The target is the small ribosomal subunit protein bS6 from Spirochaetales, and the binder is a nanobody.

Target sequence, which may be one domain of the protein: MRLYELVCAFRVQEGRDAAGIEAVKQILSDAEAVITSEDDMGDREFAYEVKKETRGRYRLFTVQLNQEKLPGIEEALKLHSEVLRFLFVLKEK
Starting nanobody, numbered straight along the chain: QVQLVESGGGLVQAGGSLRLSCAASGFTVSNRTIYWYRQAPGKEREWVAAILSGSGRTEYADSVKGRFTISRDNAKNTVYLQMNSLKPEDTAVYYCYVIPGRSYWGQGTQVTVSA

Predicted complex (target, then binder):
């Protein structure tokens, strides 16, 4: 198990960010990841339109997960319509 | 519909033990990952322990490893946190929390560890 930061961007309409957050948590849970913290990072504009949106609501998840599960998690996040963007960054020990 | 009720908190001297309970309703505890978090005054809520759905694998924050044990009793639909060798820095409100689906928090139970 390694510690990662996962930054996700969600749709800013009322209720849509909550749906995206729950989807991310379900994807992580299905991969047996452990969420150790979450932080609201605020709204930001995109340089280019992403899934018909020009801005997103960003959230940071700090997660422990097995590195072997990353490709499956990334594929599920990429395919989910409520997840506009995501980025994993390995956190040092 | 989904409810989590924490209990078992209290005042205890350093070196002592407490067992917290998280009684669940509206879902089956073995089908969901259940977490314990805690929040000390003036600090952010921090993760303590987790018990994963299905497998029942447990994970702990480094600060509590070897002292705390998370477990579940499926017949009572309840998750426990056995806290041993308590230190003043363990003083916090302890919350249970469930994923996946809608994320749910309990109301919290106060643990105070005196020197």
């Amino acid at each position: 198990m390694r510690l990662y930061e996962l930054v996700c961007a969600f749709r800013v309409q009322e209720g849509r960010d909550a749906a995206g957050i729950e989807a991310v948590k379900q994807i992580l849970s299905d991969a047996e990841a452990v969420i150790t913290s979450e932080d609201d990072m605020g709204d930001r504009e995109f340089a280019y339109e992403v899934k018909k949106e020009t801005r997103g609501r960003y959230r940071l998840f700090t997660v422990q997960l097995n590195q072997e599960k990353l490709p499956g998690i990334e594929e599920a996040l990429k395919l989910h319509s409520e997840v506009l963007r995501f980025l994993f960054v390995l956190k040092e020990k | 519909q989904v409810q989590l009720v924490e209990s078992g908190g209290g005042l205890v001297q350093a070196g002592g033990s407490l067992r917290l309970s998280c009684a669940a309703s509206g879902f089956t505890v073995s089908n969901r990952t259940i977490y314990w978090y805690r929040q000390a005054p003036g600090k952010e809520r921090e993760w303590v322990a987790a018990i994963l759905s299905g497998s029942g694998r447990t994970e702990y924050a480094d600060s509590v490893k070897g002292r705390f044990t998370i477990s579940r009793d499926n017949a009572k639909n309840t998750v426990y946190l056995q806290m041993n060798s308590l230190k003043p820095e363990d003083t916090a409100v302890y919350y249970c929390y469930v994923i996946p689906g809608r994320s749910y928090w309990g109301q919290g139970t106060q643990v105070t560890v005196s020197a």

Every verdict on binding in this talk comes from a computed prediction of how well the two surfaces fit, and the structures are modelled as well; nothing here has been measured.

Round one is R57E, in CDR2 of the nanobody. In the starting design, which is our first running best, R57 makes only slight contact with the target's M1 and E32, both in loops. With the mutation, predicted affinity decreases sharply, and R57 stays. The model can't settle on a believable placement for the glutamate version, so there are no new contacts to read. A likely reason is charge: the mutation swaps a positive side chain for a negative one close to the target's own acidic E32.

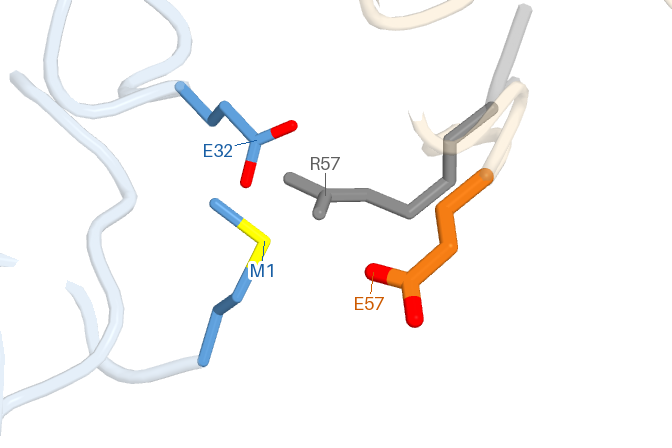
Close-up of R57E near the target's M1 and E32, with the old side chain in gray, the new one in orange and the target's residues in blue. Only one of the repeated predictions is pictured each time, with dashes for its possible hydrogen bonds; the discussion ignores those that don't recur across predictions.

Round two moves to CDR3, with P100V. The proline rests against Q26, on a helix of the target. The valine version is predicted to bind more tightly than the running best, so P100V is carried forward. Yet V100 itself touches Q26 less than the proline did. The gains are at its neighbours: L52 now sits against V34, S53 hydrogen-bonds to E32, and I99 reaches Q26. There are losses too, since W47 lets go of Q64 and E59 of V34. Proline is rigid and valine less so, and perhaps the loop settles better without it, but that is an inference from indirect changes.

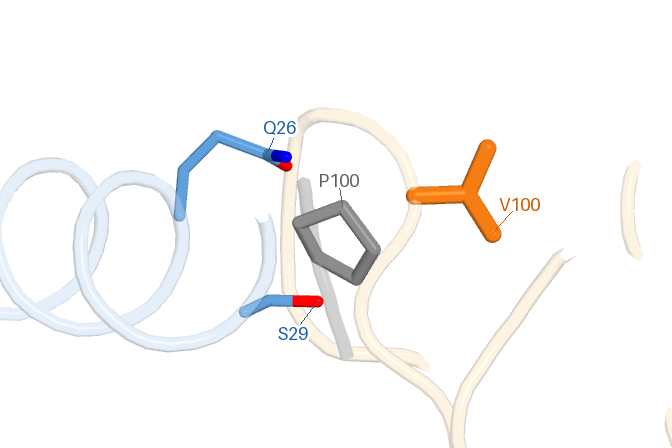
Close-up of P100V, with the target's Q26 and S29 drawn.

Round three is G54D, back in CDR2. Glycine has no side chain beyond a hydrogen, and G54 has no lasting contact with the target. Put aspartate there and predicted affinity stays about where it was, so the running best keeps its glycine. D54 only grazes the target's E32. Two acids side by side are not an attractive pair, but a contact this light may simply matter little either way.

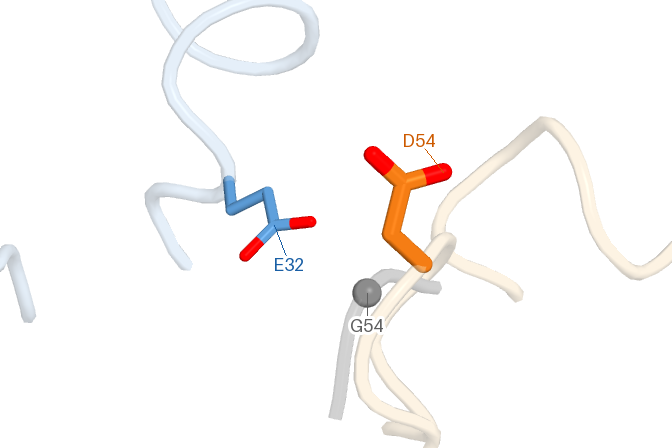
Close-up of G54D beside the target's E32.

Round four is E59T, also in CDR2. In the running best, E59 has light contact with three target residues: M1, V34 and Q64. The threonine version is predicted to bind more tightly, and E59T joins P100V in the running best. T59 now lies snugly against V34 and Q64, which both sit in strands, and it hydrogen-bonds to Q64. R57 loses its contact with M1 along the way, so that contact is evidently not essential. The likely reason for the gain is that threonine is smaller and uncharged: it can rest against a greasy valine and still offer a hydroxyl to a polar glutamine.

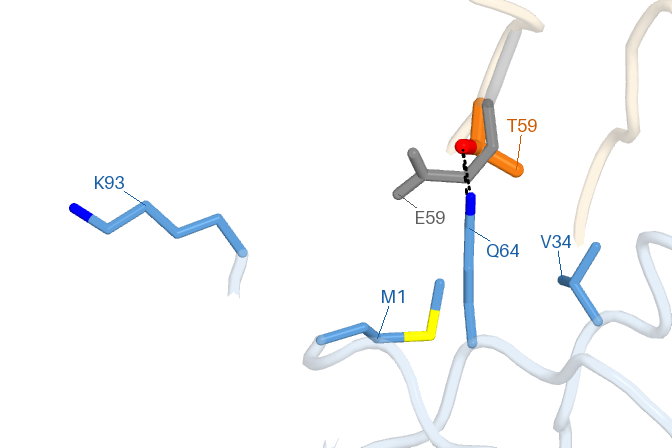
Close-up of E59T, with the target's M1, V34, Q64 and K93 drawn.

Round five goes to CDR3 for I99N. The isoleucine nestles among K25, Q26 and S29, all on the target's helix. With asparagine there, predicted affinity falls a long way, and I99 stays. N99 keeps Q26 and S29 and even gains a hydrogen bond from its own backbone to S29, but it loses K25. Further off, Y35 loses both its packing against I35 and its hydrogen bond to that residue's backbone, and L52 comes away from V34. Asparagine is polar where isoleucine is greasy, so it probably gives up hydrophobic contact that one extra hydrogen bond doesn't repay.

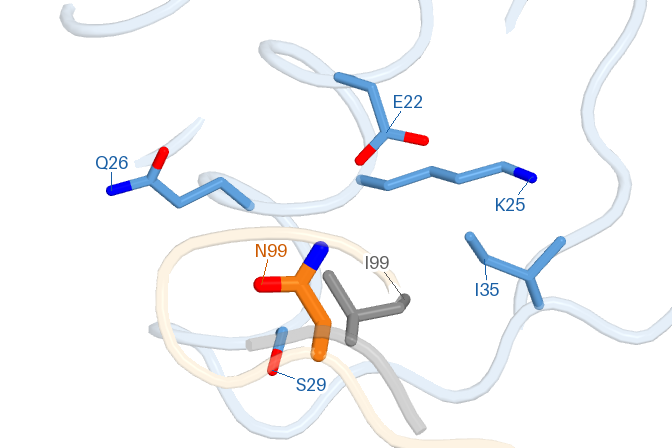
Close-up of I99N, with the target's E22, K25, Q26, S29 and I35 drawn.

Round six is T33V, in CDR1. T33 has a faint contact with the target's V34 and nothing more. The valine version is predicted to bind more tightly than the running best, so T33V is carried forward with P100V and E59T. V33 now rests against E32. That may sound like an odd partner for a greasy side chain, but a glutamate has a carbon stem as well as a charge. Threonine and valine are close in size, so the plausible difference is polarity: a hydroxyl with no listed hydrogen bond gives way to a methyl group.

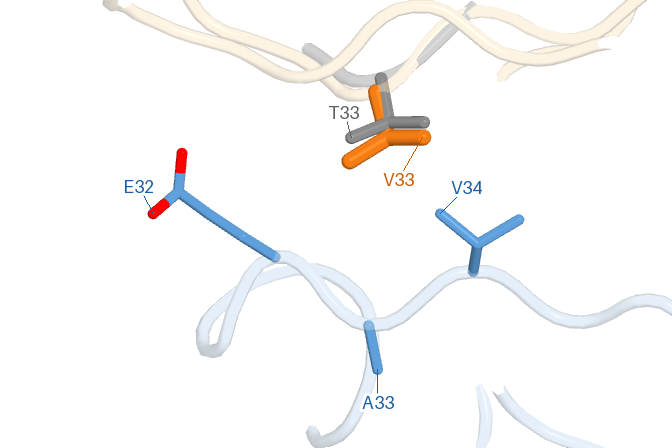
Close-up of T33V, with the target's E32, A33 and V34 drawn.

Round seven is S103A, near the end of CDR3. S103 holds the target's E22, on the helix, in two ways: one hydrogen bond from its backbone and another from its side chain. The alanine version is predicted to bind more weakly, and S103 stays. A103 has no lasting contact with the target at all. Alanine lacks the hydroxyl, so the side-chain bond has to go. The backbone bond goes with it, which suggests that the two help hold each other in place.

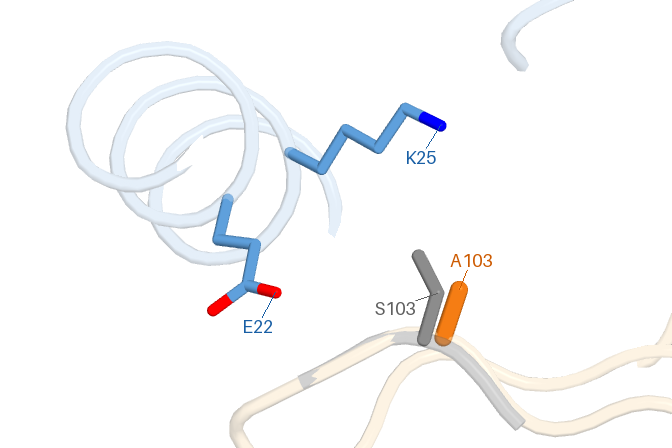
Close-up of S103A, with the target's E22 and K25 drawn.

Round eight returns to position 99 with I99L. The isoleucine still sits against K25, Q26 and S29, and leucine has the same number of carbons and is just as greasy. Even so, predicted affinity drops steeply, and the running best is unchanged. L99 keeps K25 and Q26 but misses S29, and nearby Y97 loses its hydrogen bond to K25. Y35 picks up a hydrogen bond to the backbone of A33, which doesn't make up the difference. Since size and greasiness match, what's left is shape: the two side chains branch at different points, and this spot seems to notice.

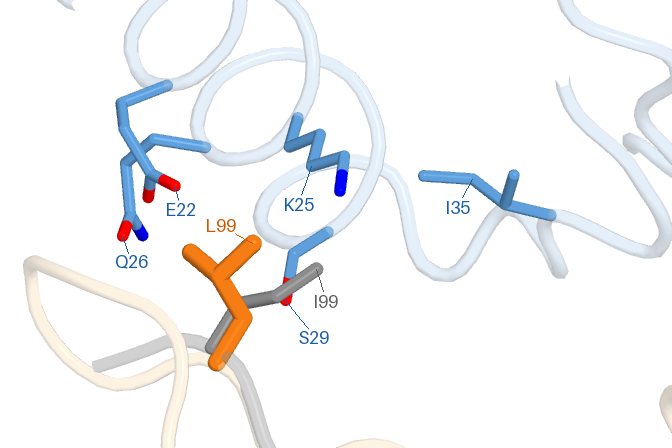
Close-up of I99L, with the target's E22, K25, Q26, S29 and I35 drawn.

Round nine is A50P, at the start of CDR2. A50 is a small residue lying against the target's V34. With proline, the design is predicted to bind far more weakly, so the alanine remains. P50 still touches V34, so the direct contact isn't what fails. The damage is around it: Y35 leaves I35, while L52 and T59 both come away from V34. Proline restricts the backbone, and that may be enough to shift the neighbours out of place.

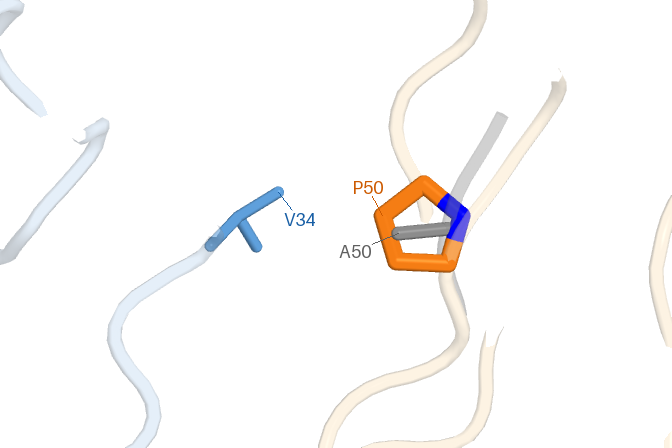
Close-up of A50P beside the target's V34.

Round ten is L52I, two residues along. L52 packs against M1 and V34 of the target. The isoleucine version comes out level with the running best in predicted affinity, and the leucine is kept. I52 has only loose contact with M1, E32 and V34. On contacts alone you might expect a small loss, and the prediction doesn't show one. Both side chains are greasy and equal in size, which may be most of what this position asks for.

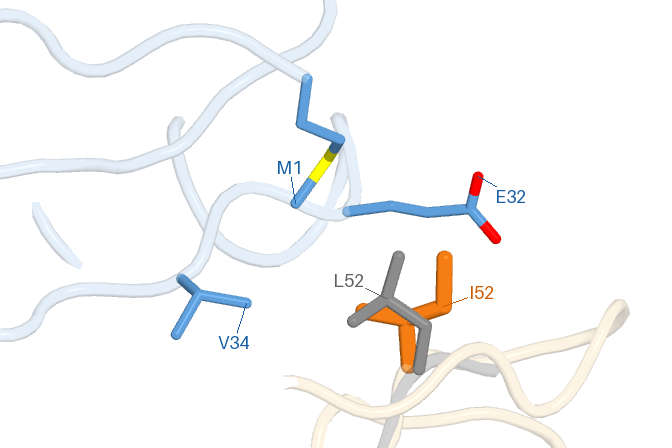
Close-up of L52I, with the target's M1, E32 and V34 drawn.

Round eleven is I99T, at the position that touches K25, Q26 and S29. Threonine branches at the same carbon as isoleucine, but it is smaller and carries a hydroxyl. Predicted affinity decreases, clearly though less severely than with asparagine or leucine, and I99 stays. T99 holds on to K25 and Q26 and loses S29, and once again Y97 drops its hydrogen bond to K25. A fair inference is that the matching branch helps a little, while the lost greasy bulk still costs.

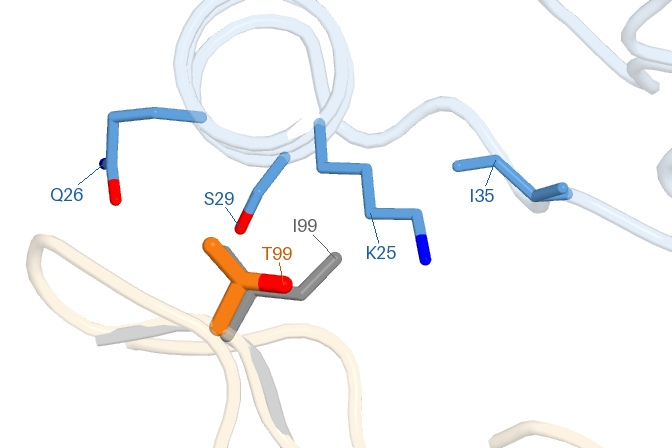
Close-up of I99T, with the target's K25, Q26, S29 and I35 drawn.

Round twelve stays there with I99E. One of the isoleucine's neighbours is K25, which is positively charged, and glutamate is negative. Predicted affinity collapses all the same, and the running best stands. The model finds no placement it trusts for this version, so we can't say what E99 would touch. An opposite charge nearby evidently doesn't make up for putting a charged group where a greasy one fits.

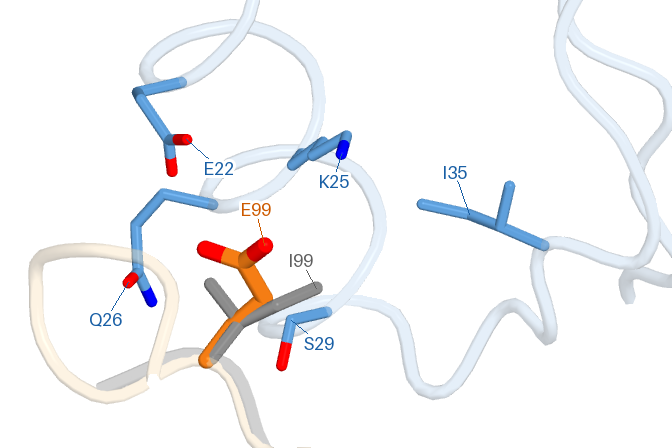
Close-up of I99E, laid onto the earlier design's pose, with the target's E22, K25, Q26, S29 and I35 drawn.

Round thirteen is R102Y, further along CDR3. R102 brushes E22 and Q26 on the target's helix. The tyrosine version is predicted to bind about as well as the running best, so the arginine stays. Y102 makes fuller contact with E22 and no longer reaches Q26. One reading is a trade: the tyrosine gains contact area but gives up a positive charge near an acid, and the two roughly cancel.

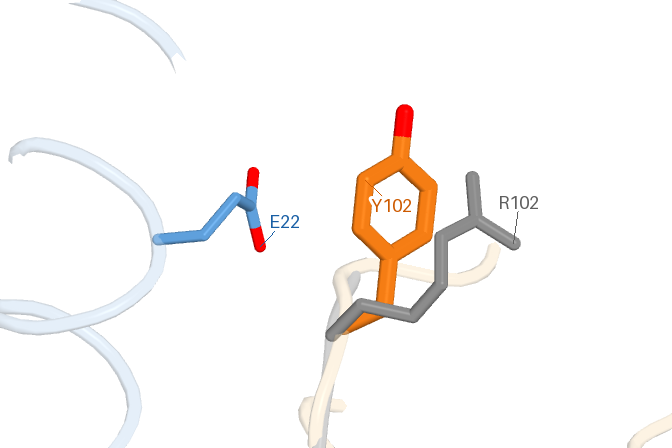
Close-up of R102Y beside the target's E22.

Round fourteen is Y97D, at the start of CDR3. The tyrosine hydrogen-bonds to the target's K25. With aspartate, predicted affinity plunges, and Y97 is retained. D97 has no lasting contact with the target, even though its charge is opposite to the lysine's. Aspartate is much shorter than tyrosine, so it may simply not reach.

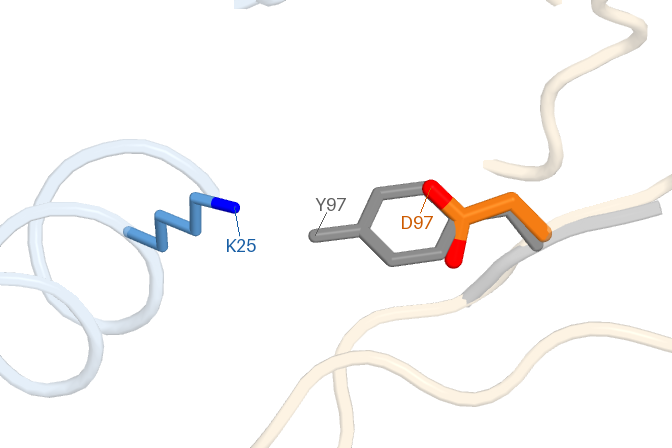
Close-up of Y97D beside the target's K25.

Round fifteen is G101F, in the middle of CDR3. G101 contributes through its backbone, which hydrogen-bonds to the target's Q26. The phenylalanine version is predicted to bind much more weakly, and the glycine stays. The backbone bond to Q26 survives, and the one listed loss is L52's contact with V34. That is thin evidence for so large a drop, so the contacts leave this result mostly unexplained.

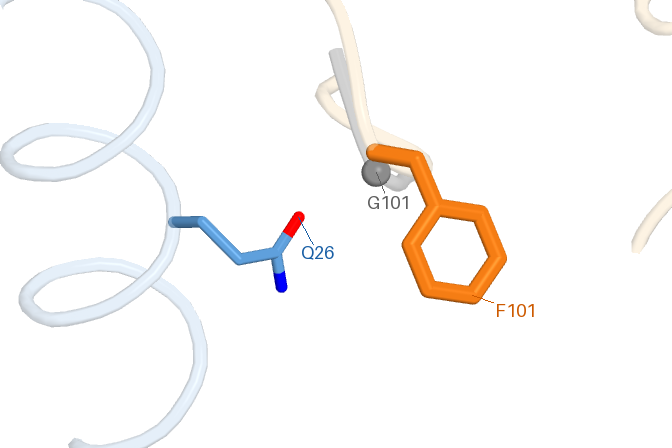
Close-up of G101F beside the target's Q26.

Round sixteen is R32K, in CDR1. R32 lightly touches Q26 and D30 on the helix. Swap in lysine and there's no real change in predicted affinity, so the running best keeps R32. K32 has no steady contact, though Y35 gains a hydrogen bond to the backbone of A33. Both side chains are positive, and the original contact was slight, so a near tie is easy to accept.

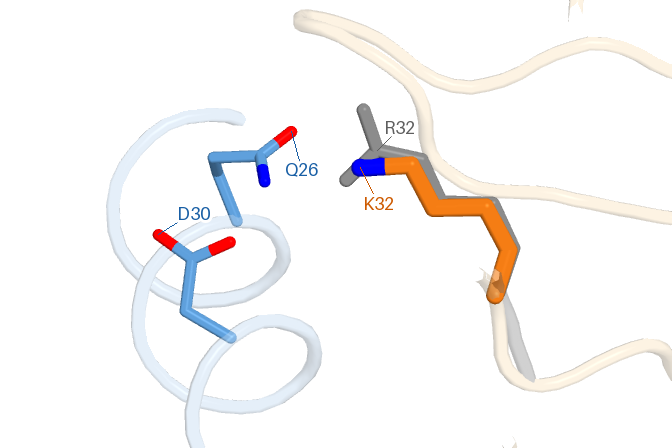
Close-up of R32K, with the target's Q26 and D30 drawn.

Round seventeen is G101R, at the glycine whose backbone bonds to Q26. Arginine is large, as phenylalanine is, but charged. This time predicted affinity holds steady, and the running best keeps its glycine. The backbone bond to Q26 is intact here too. So bulk alone can't be what sinks the phenylalanine. Perhaps a charged side chain is content to stay in water where a greasy one is not.

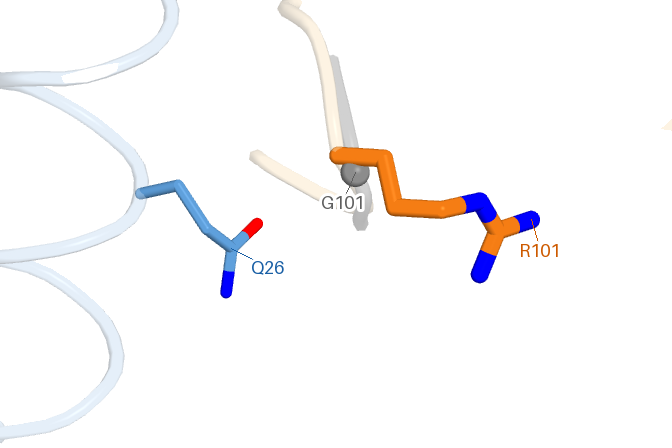
Close-up of G101R beside the target's Q26.

Round eighteen is Y97E, at the tyrosine that hydrogen-bonds to K25. Glutamate is longer than aspartate and has the same negative charge. Predicted affinity again falls dramatically, and Y97 stays. The model offers no trustworthy placement for E97. The extra length doesn't rescue the acid, so reach can't be the whole story; the tyrosine's aromatic ring may matter as well.

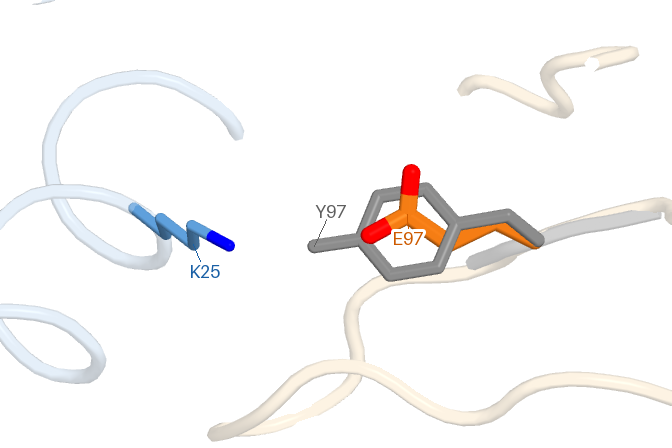
Close-up of Y97E, laid onto the earlier design's pose, with the target's K25 drawn.

That makes the overall best the starting nanobody with P100V + E59T + T33V, and it is predicted to bind far more tightly than the start.

Best design: QVQLVESGGGLVQAGGSLRLSCAASGFTVSNRVIYWYRQAPGKEREWVAAILSGSGRTTYADSVKGRFTISRDNAKNTVYLQMNSLKPEDTAVYYCYVIVGRSYWGQGTQVTVSA

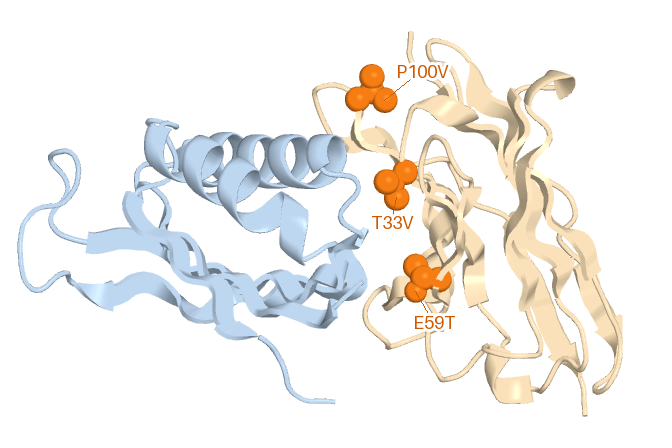
The whole complex, with the target in pale blue, the nanobody in pale orange and the side chains that differ from the start as orange spheres.

So what does this target want from a binder, as far as the predictions go? It offers a helix, with E22, K25, Q26 and S29, beside a strand edge around V34 and I35, and the loop residues M1 and E32.

On the helix side, position 99 is the most demanding. The predictions favor isoleucine over everything tried there: asparagine, leucine, threonine and glutamate all lose. Position 97 favors tyrosine, hydrogen-bonded to K25, and neither acid replaces it. Position 103 favors serine, for its hydrogen bonds to E22. At 101, glycine and arginine do equally well, while phenylalanine is best avoided.

On the strand side, the predictions favor small or greasy side chains around V34: alanine at 50, not proline; leucine or isoleucine at 52; and at 59 an uncharged threonine that can also bond to Q64. Valine at 33 suits the carbon stem of E32. Y35, Y37 and W47 also line this side, with both tyrosines bonding to the backbone of I35, but none of the three was varied, so their importance is only presumed.

Valine beats proline at 100, though seemingly through its neighbours rather than its own contact. At the rim, positions 32, 54 and 102 tolerate the changes tried.

As for what to avoid, be wary of adding acids. Glutamate at 57, near E32, looks very costly, although aspartate at 54 is harmless. And don't count on a negative charge to capture K25: at both 97 and 99, the predictions favor the shape and chemistry already there.